Changing an antibody against an N-acetyltransferase domain, round by round

The surface this antibody covers is a patch of strands and loops with a short helical stretch beside it, mixing aromatic side chains with polar and charged ones. It belongs to an N-acetyltransferase domain-containing protein from a bilaterian animal. Nothing here was measured: the structures and the effects on binding all come from a computer prediction.

Target: MYQDCIVTECLQYPDFTCVVLYKKLIIGFGILVPDIGFEESYISFFLIRPEWRKAGIGTFMLYHLIQTSMGKDVTLHVSATNPALILYQKFGFKIEQFVQDFYDKYMTTGAKESRHALFLRLSR

Starting antibody Fv: VH: QVQLQQSGAELMKPGASVKISCKATGYIFRYSVIEWVKQRPGHGLEWIGEIYPLFDVIHYNEKFKGKATFTADKSSNTAYMQLSSLTSEDSAVYYCARVALSRPGLMDYWGQGTSVTVSS VL: DIKMTQSPSSMYASLGERVTITCKASQDISDHLNWFQQKPGKSPKTLIYRASNLADGVPSRFSGSGSGQDYSLTISSLEYEDMGIYYCLQYYNSLQTFGSGTKLEIK

Predicted starting complex, target first:
Amino acid sequence: MYQDCIVTECLQYPDFTCVVLYKKLIIGFGILVPDIGFEESYISFFLIRPEWRKAGIGTFMLYHLIQTSMGKDVTLHVSATNPALILYQKFGFKIEQFVQDFYDKYMTTGAKESRHALFLRLSR
Amino acid sequence: QVQLQQSGAELMKPGASVKISCKATGYIFRYSVIEWVKQRPGHGLEWIGEIYPLFDVIHYNEKFKGKATFTADKSSNTAYMQLSSLTSEDSAVYYCARVALSRPGLMDYWGQGTSVTVSS
Amino acid sequence: DIKMTQSPSSMYASLGERVTITCKASQDISDHLNWFQQKPGKSPKTLIYRASNLADGVPSRFSGSGSGQDYSLTISSLEYEDMGIYYCLQYYNSLQTFGSGTKLEIK
Repeated sequence: MYQDCIVTECLQYPDFTCVVLYKKLIIGFGILVPDIGFEESYISFFLIRPEWRKAGIGTFMLYHLIQTSMGKDVTLHVSATNPALILYQKFGFKIEQFVQDFYDKYMTTGAKESRHALFLRLSR
Repeated sequence: QVQLQQSGAELMKPGASVKISCKATGYIFRYSVIEWVKQRPGHGLEWIGEIYPLFDVIHYNEKFKGKATFTADKSSNTAYMQLSSLTSEDSAVYYCARVALSRPGLMDYWGQGTSVTVSS
Repeated sequence: DIKMTQSPSSMYASLGERVTITCKASQDISDHLNWFQQKPGKSPKTLIYRASNLADGVPSRFSGSGSGQDYSLTISSLEYEDMGIYYCLQYYNSLQTFGSGTKLEIK
């Protein structure tokens, strides 16, 4: 039903951007920087509208972002209480560092999210 | 090819403010962290703090809260540190250093240093 | 804050000797420790990152070891160019602390 209306578009300039659409509404958005130095990549944004977070869109978006890394390690920061952590760990991301007070309160995207971050790496 | 070019030496009077620049070239500035480090003669290295230009996140060493203020201009690839209410204890060489977001803690490139001298 | 106790504060050693410099953290820092070398009039240079990883372009005579609270930098065979001041840095969480430094001089 909703799968017939979901469209993913990927833009590769200068960063790889993945946009997920439902009836022309952007419901998911991700950016991967494919070369951040040391032959590694970094996910700078990974956002899904709250109403869509349990519909499997995260798995789909993360798969496409990782594929564009072209075999390089993929790294990111995520709030320590962000439920996306479970998704990242299922893809094989490992926690490398706990970063106390990484996010200012003005940068916290949700009232329930921790100011602390986890730094994650997917080794490839 | 990665370079951090700092602004030149400053001779300052007590109570004044100074703004040190750190211009980055050879990489994508917003996808890094800029660390600031103080070195007084005979006192070794002292971490002042860091700025994440992508997130506008700033962490200060508690000793430097109220003394140091960080900003970054992503359009010019330049980080700034302002030191306020200068005293003789602020006379030092100040370094900026880069950390790639993918390699936390690794200060892989350093600026040349900026000497600040506060006369009495 | 996490305190770093670096020792010795200075030392003399002969060419070819094995040199060991230590840093002790006031708490477990889970290998979040770097070693730096600073030669007179120069910016610091990273030697070792994440406790034991040799930075690019650093001679293999340098090595890092340790875990938890106790970390060491070892120079297996001292060379004349190794004179300078050595610092450790903990970066556990978002707050960082340098050790007080070790001045290494060659007899």

Antibody residues are marked HC (heavy chain) or LC (light chain), and residues without a chain label are the target's. Numbering runs sequentially along each chain. Each round is compared with the parent, the best design so far, which at first is the starting antibody.

Q: HC P104, in CDR-H3, rests against the target's F119. What does HC P104V do?

A: Predicted affinity decreases sharply, and the antibody has no reliable placement on the target. Valine is similar in size and also nonpolar, so the likely loss is proline's ring, which restrains the backbone and may hold the loop in shape.

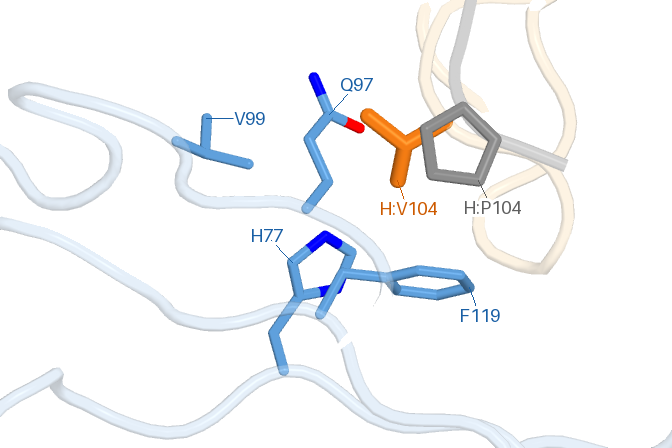
HC P104V near H77, Q97, V99 and F119, with the old side chain gray, the new one orange and target residues blue. Here and below, any dashes link polar atoms that lie close in one sampled model; the description keeps to bonds found in a majority of the models.

Q: LC H32 hydrogen bonds to the E96 backbone and lies against Q97. What if it changes along with that proline, in HC P104F/LC H32N?

A: The modelled interaction gets much weaker, and the binding position is uncertain. An aromatic ring might seem a natural partner for F119, but it cannot restrain the loop as proline does. The shorter asparagine could also contribute.

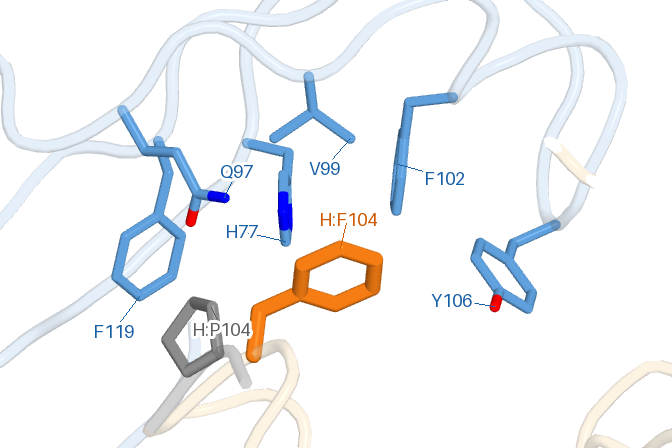
HC P104F with Q97, V99, F102 and F119 among the surrounding target residues.

Q: HC S102 touches T75, hydrogen bonds to E40 and uses its backbone to bond with R121. With HC P104 still on F119, how does HC S102D/P104I fare?

A: It is predicted to bind far worse, with no dependable docking. Aspartate would put a negative charge beside E40, and the proline is gone again, so either change could be responsible.

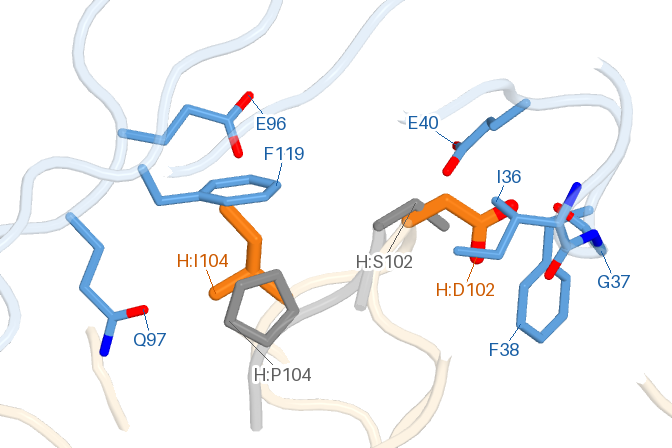
HC S102D/P104I laid onto the parent's pose, near F38, E40, Q97 and F119.

Q: LC N93, in CDR-L3, sits against Q100. What comes of LC N93F?

A: Predicted binding is much weaker, and no clear arrangement emerges. A bulky nonpolar ring may fit poorly by this polar residue, or disturb the neighboring bond from LC S94 to the Q100 backbone.

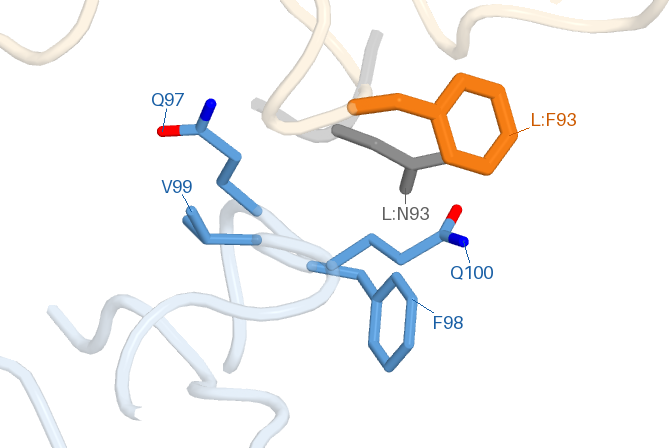
LC N93F beside Q97, F98, V99 and Q100.

Q: HC Y52 leans on F102, and HC L101 on Y42. What is the effect of HC Y52L/L101G?

A: Predicted affinity falls steeply, leaving the complex poorly defined. Both changes take surface away from aromatic partners, and glycine may also loosen CDR-H3. Their effects cannot be separated.

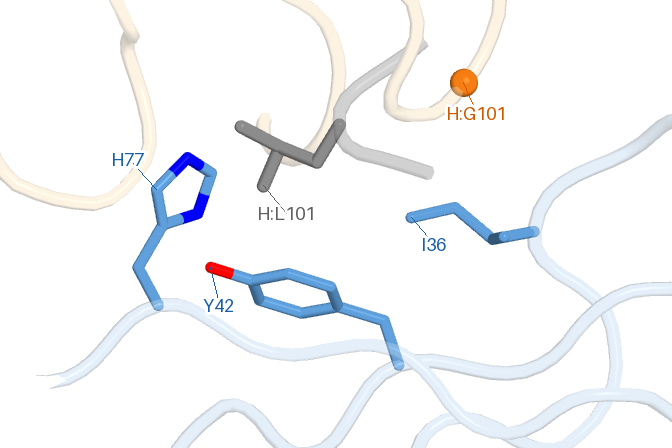
HC L101G laid onto the parent's pose, with I36, Y42 and H77.

Q: HC F55 contacts Y42, F102 and M107, while HC L101 reaches Y42. How about HC F55Y/L101F?

A: The modelled interaction gets stronger, and this becomes the parent. The antibody shifts, with HC Y55 against F102, Y103 and Y106, and HC F101 among Y42, H77 and F102. HC Y52 gains V99, and HC H59 moves its backbone bond from D101 to Q100. A fuller cluster of aromatic rings is a plausible reason, though neither change can take the credit alone.

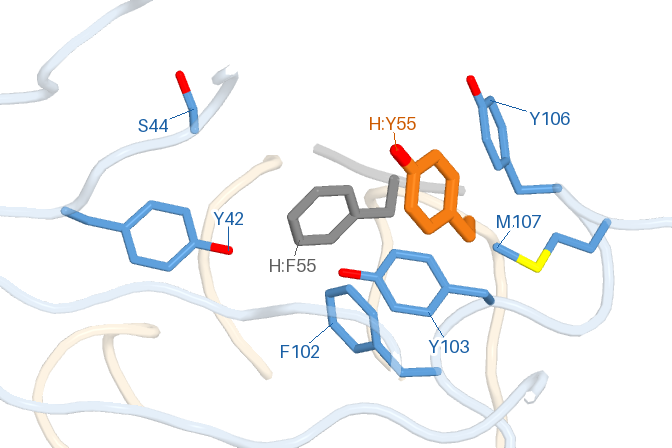
HC F55Y with Y42, F102, Y103, Y106 and M107.

Q: HC Y31 now lies across V33, I36, Y42 and S44, and HC D56 touches K105. What happens with HC Y31Q/D56N?

A: This variant is predicted to bind worse, so the parent stays. HC Q31 keeps only Y42, HC N56 has no lasting contact, and HC Y55 slips off F102 and Y106. Glutamine probably covers this largely nonpolar patch less well than a ring, and asparagine gives up a charge that complements K105.

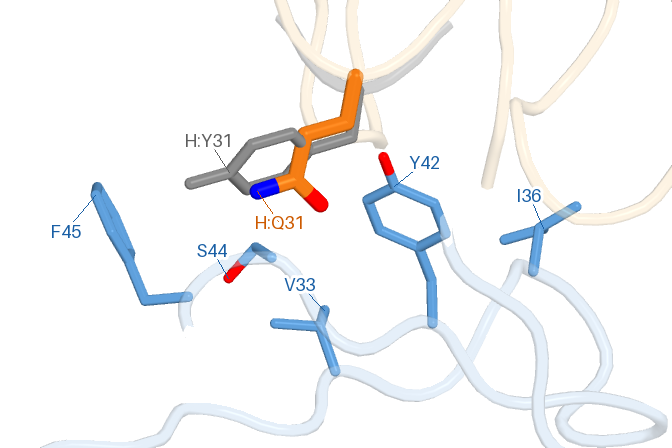
HC Y31Q near V33, I36, Y42 and S44.

Q: HC Y55 nestles against F102, Y103 and Y106, whereas LC Y91 has no consistent target contact. Where does HC Y55D/LC Y91W lead?

A: To much weaker predicted binding and an unresolved placement. A small charged group seems a poor match for those aromatic rings, although the larger tryptophan could also disturb the antibody's own loops.

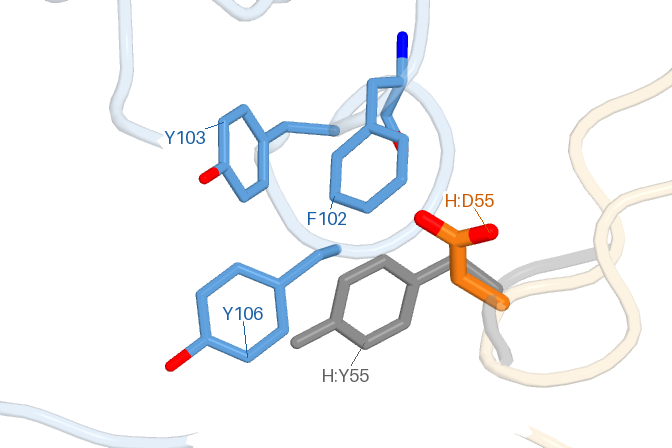
HC Y55D laid onto the parent's pose, beside F102, Y103 and Y106.

Q: HC F101 touches Y42, H77 and F102, and the HC S102 backbone bonds to R121. What does HC F101P/S102R bring?

A: Predicted affinity decreases greatly, with no trustworthy structure for the complex. Proline removes the aromatic ring and constrains the backbone at a new point. Arginine could in principle pair with E40, but may be too long here or be repelled by R121.

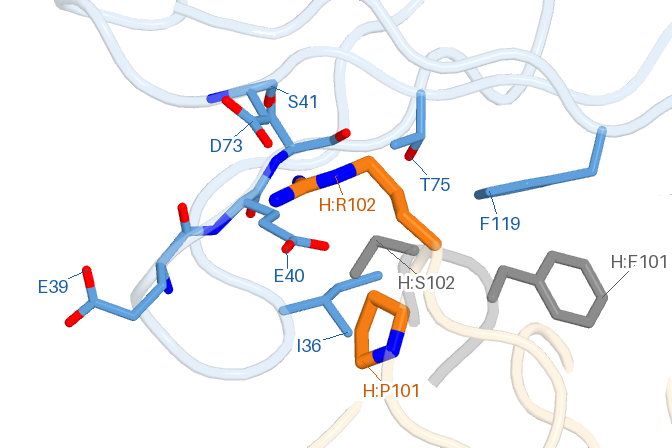
HC F101P/S102R laid onto the parent's pose, near I36, E40, T75 and F119.

Q: HC Y31 covers the patch around V33 and I36, and HC S102 has its backbone link to R121. How does HC Y31T/S102E compare?

A: The modelled interaction is far weaker, and the antibody's position is unsettled. Threonine likely spans too little of the patch, while glutamate brings a like charge toward E40. Either could account for the result.

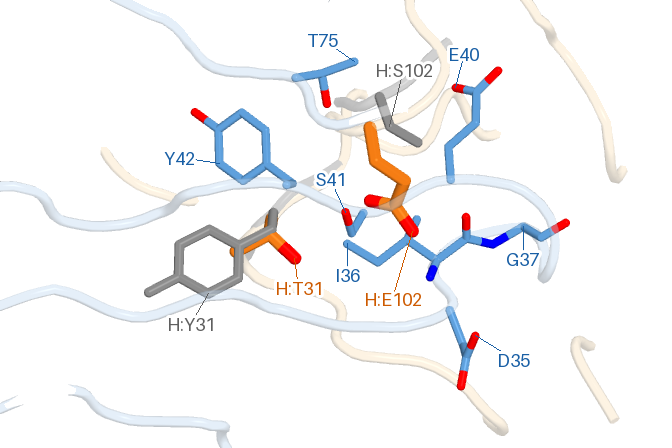
HC Y31T/S102E laid onto the parent's pose, with I36, E40, Y42 and T75.

Q: HC Y31 still meets V33, I36, Y42 and S44, and HC P104 lies against Q97 in this parent. What about HC Y31N/P104F?

A: It is predicted to bind much worse and cannot be placed with confidence. The result fits the earlier losses of the tyrosine and of the proline, without showing which matters more.

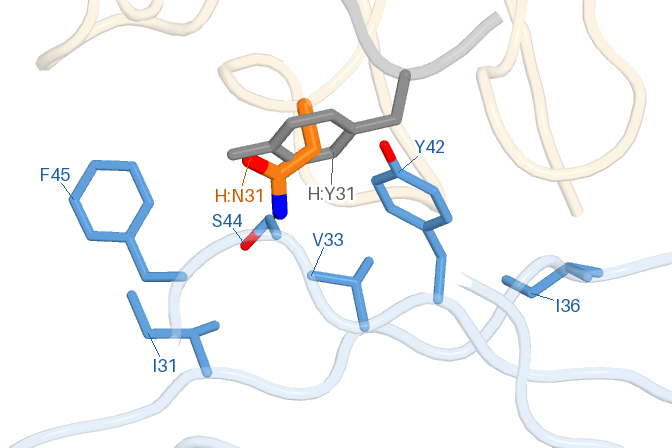
HC Y31N among V33, I36, Y42 and S44.

Q: The only steady contact of HC S102 is its backbone bond to R121. What does HC S102T do?

A: Predicted affinity increases, and the change is carried forward. HC T102 keeps that bond, hydrogen bonds to E40 and fits against I36, E40 and T75. Elsewhere, HC R30 and HC Y31 pick up E9. Threonine retains a small, neutral hydroxyl side chain and adds a methyl group, which probably fills spare room without the charge of aspartate, glutamate or arginine.

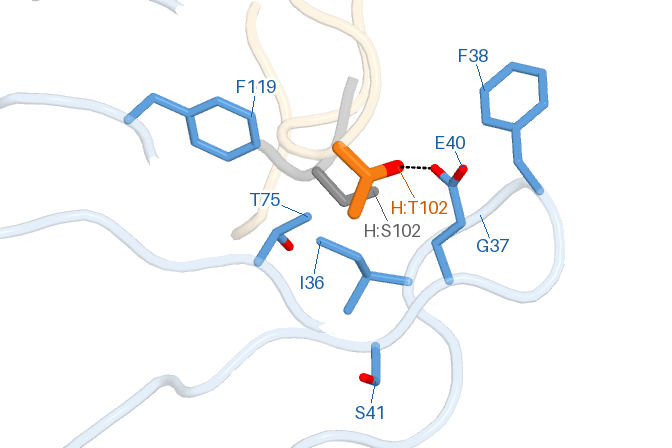
HC S102T with I36, G37, E40 and T75.

Q: HC V57, in CDR-H2, rests on D101 and F102. What follows from HC V57T?

A: Predicted binding is weaker, and the parent is kept. The antibody shifts so that HC T57 touches Y106 and bonds to its backbone, while HC Y31 loses Y42 and S44, and HC Y52 loses V99. Exchanging a methyl for a hydroxyl seems to favor a position where the new bond does not repay the lost packing.

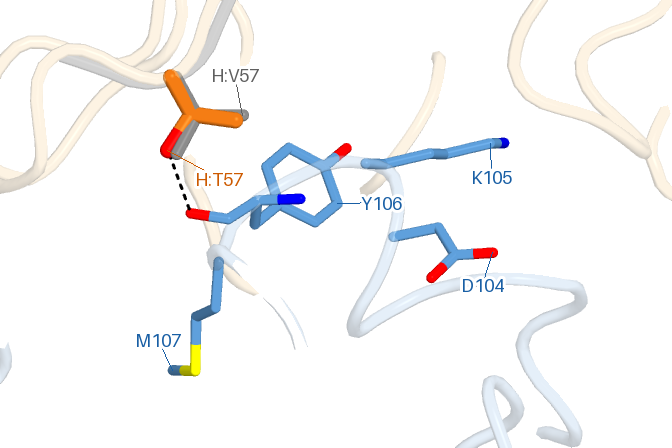
HC V57T near D104, K105, Y106 and M107, with the parent laid onto the new pose.

Q: LC H32 now only grazes E96 and Q97, and LC A55 has no regular target contact. How does LC H32K/A55L turn out?

A: The pair is predicted to bind better, and both changes enter the parent. LC K32 lies along Q97 and hydrogen bonds to it and to the E96 backbone. The backbones of LC Y91 and LC Y92 also bond to Q97. Lysine's reach and its hydrogen-donating tip are the likelier explanation, since LC L55 makes no stable contact, but an indirect effect of the leucine remains possible.

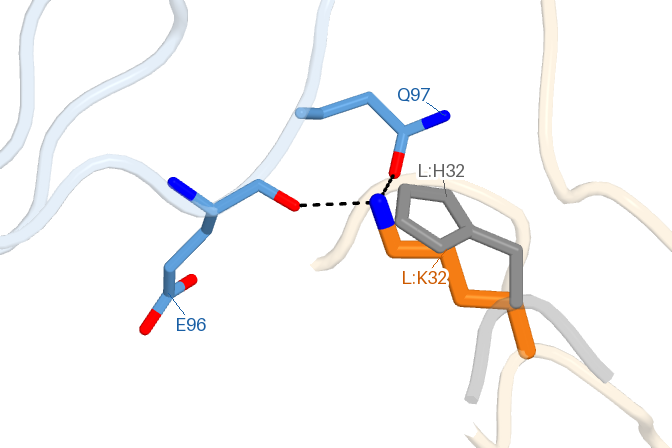
LC H32K beside E96 and Q97.

Q: HC Y52 contacts V99 and F102, while HC R98 just brushes I36. What is the result of HC Y52T/R98N?

A: Predicted affinity drops a long way. Neither new residue holds on to the target, and HC Y55 loses Y103. As with leucine earlier, threonine may be unable to stand in for the ring at HC position 52. The arginine, at the base of CDR-H3, might also have been supporting that loop.

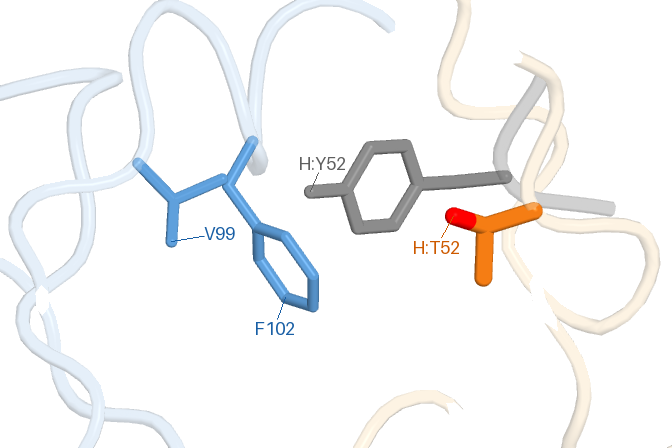
HC Y52T with V99 and F102.

Q: HC H59 bonds to the Q100 backbone, and LC K32 to Q97 and the E96 backbone. What happens under HC H59Q/LC K32Q?

A: The modelled interaction gets much weaker. The antibody moves, leaving HC Q59 barely in reach of D104 and K105, and LC Q32 only skimming F98. Glutamine can donate hydrogen bonds, but it preserves none of these, which suggests that length and geometry matter at one or both sites.

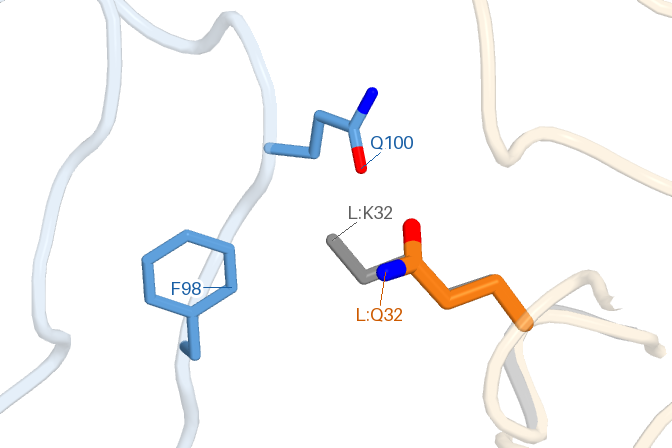
LC K32Q near F98 and Q100, with the parent laid onto the new pose.

Q: HC F101 sits among I36, Y42, H77 and F102, and LC N93 lightly touches Q97. How does HC F101L/LC N93T do?

A: Predicted binding is far weaker, so the parent stands. HC L101 reaches only Y42, as it did at the start, and LC T93 makes a faint contact with Q100. HC Y31 loses Y42 and S44. This supports a role for the phenylalanine in filling its site, though the LC change may share the cost.

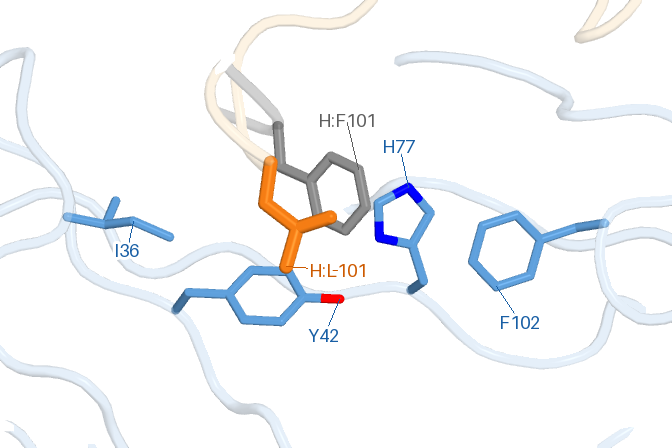
HC F101L with I36, Y42, H77 and F102.

The best design overall carries HC F55Y/L101F/S102T and LC H32K/A55L. It is predicted to bind far better than the starting antibody, and its interface is modelled with confidence.

Final antibody Fv: VH: QVQLQQSGAELMKPGASVKISCKATGYIFRYSVIEWVKQRPGHGLEWIGEIYPLYDVIHYNEKFKGKATFTADKSSNTAYMQLSSLTSEDSAVYYCARVAFTRPGLMDYWGQGTSVTVSS VL: DIKMTQSPSSMYASLGERVTITCKASQDISDKLNWFQQKPGKSPKTLIYRASNLLDGVPSRFSGSGSGQDYSLTISSLEYEDMGIYYCLQYYNSLQTFGSGTKLEIK

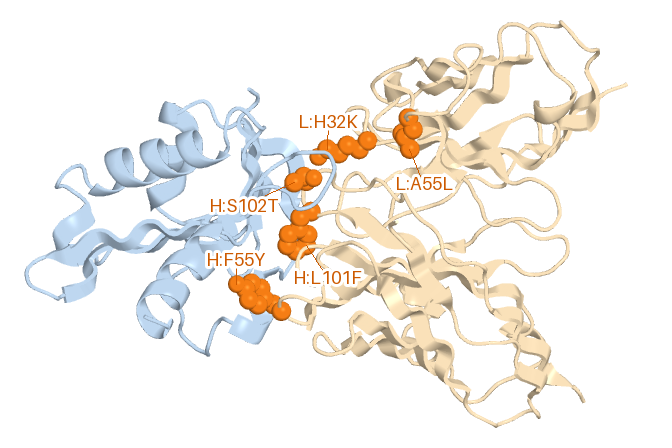
The whole final complex, with the target pale blue, the antibody pale orange and the side chains that differ from the start as orange spheres.

On this target, the predictions favor aromatic side chains over the aromatic and nonpolar surface: HC Y31 on V33, I36, Y42 and S44, HC Y52 on V99 and F102, HC Y55 on F102, Y103 and Y106, and HC F101 between I36, Y42, H77 and F102. Beside them, nonpolar HC V57 is preferred to threonine. In CDR-H3, they favor a small, neutral hydroxyl side chain next to E40, with HC T102 the best tried, and the rigid HC P104 by Q97 and F119. HC R103 forms a salt bridge with E40 and joins HC L106 around F38, though neither was varied.

Along the polar stretch from E96 to Q100, the predictions favor hydrogen bond donors with suitable reach, as in LC K32 and HC H59, backed by bonds from CDR-L3. They argue against replacing the proline, adding a hydroxyl at HC position 57 or putting a bulky ring at LC position 93. Shrinking the aromatic residues and placing a charge at HC position 102 also look unfavorable, with the caution that those changes were only tried alongside others.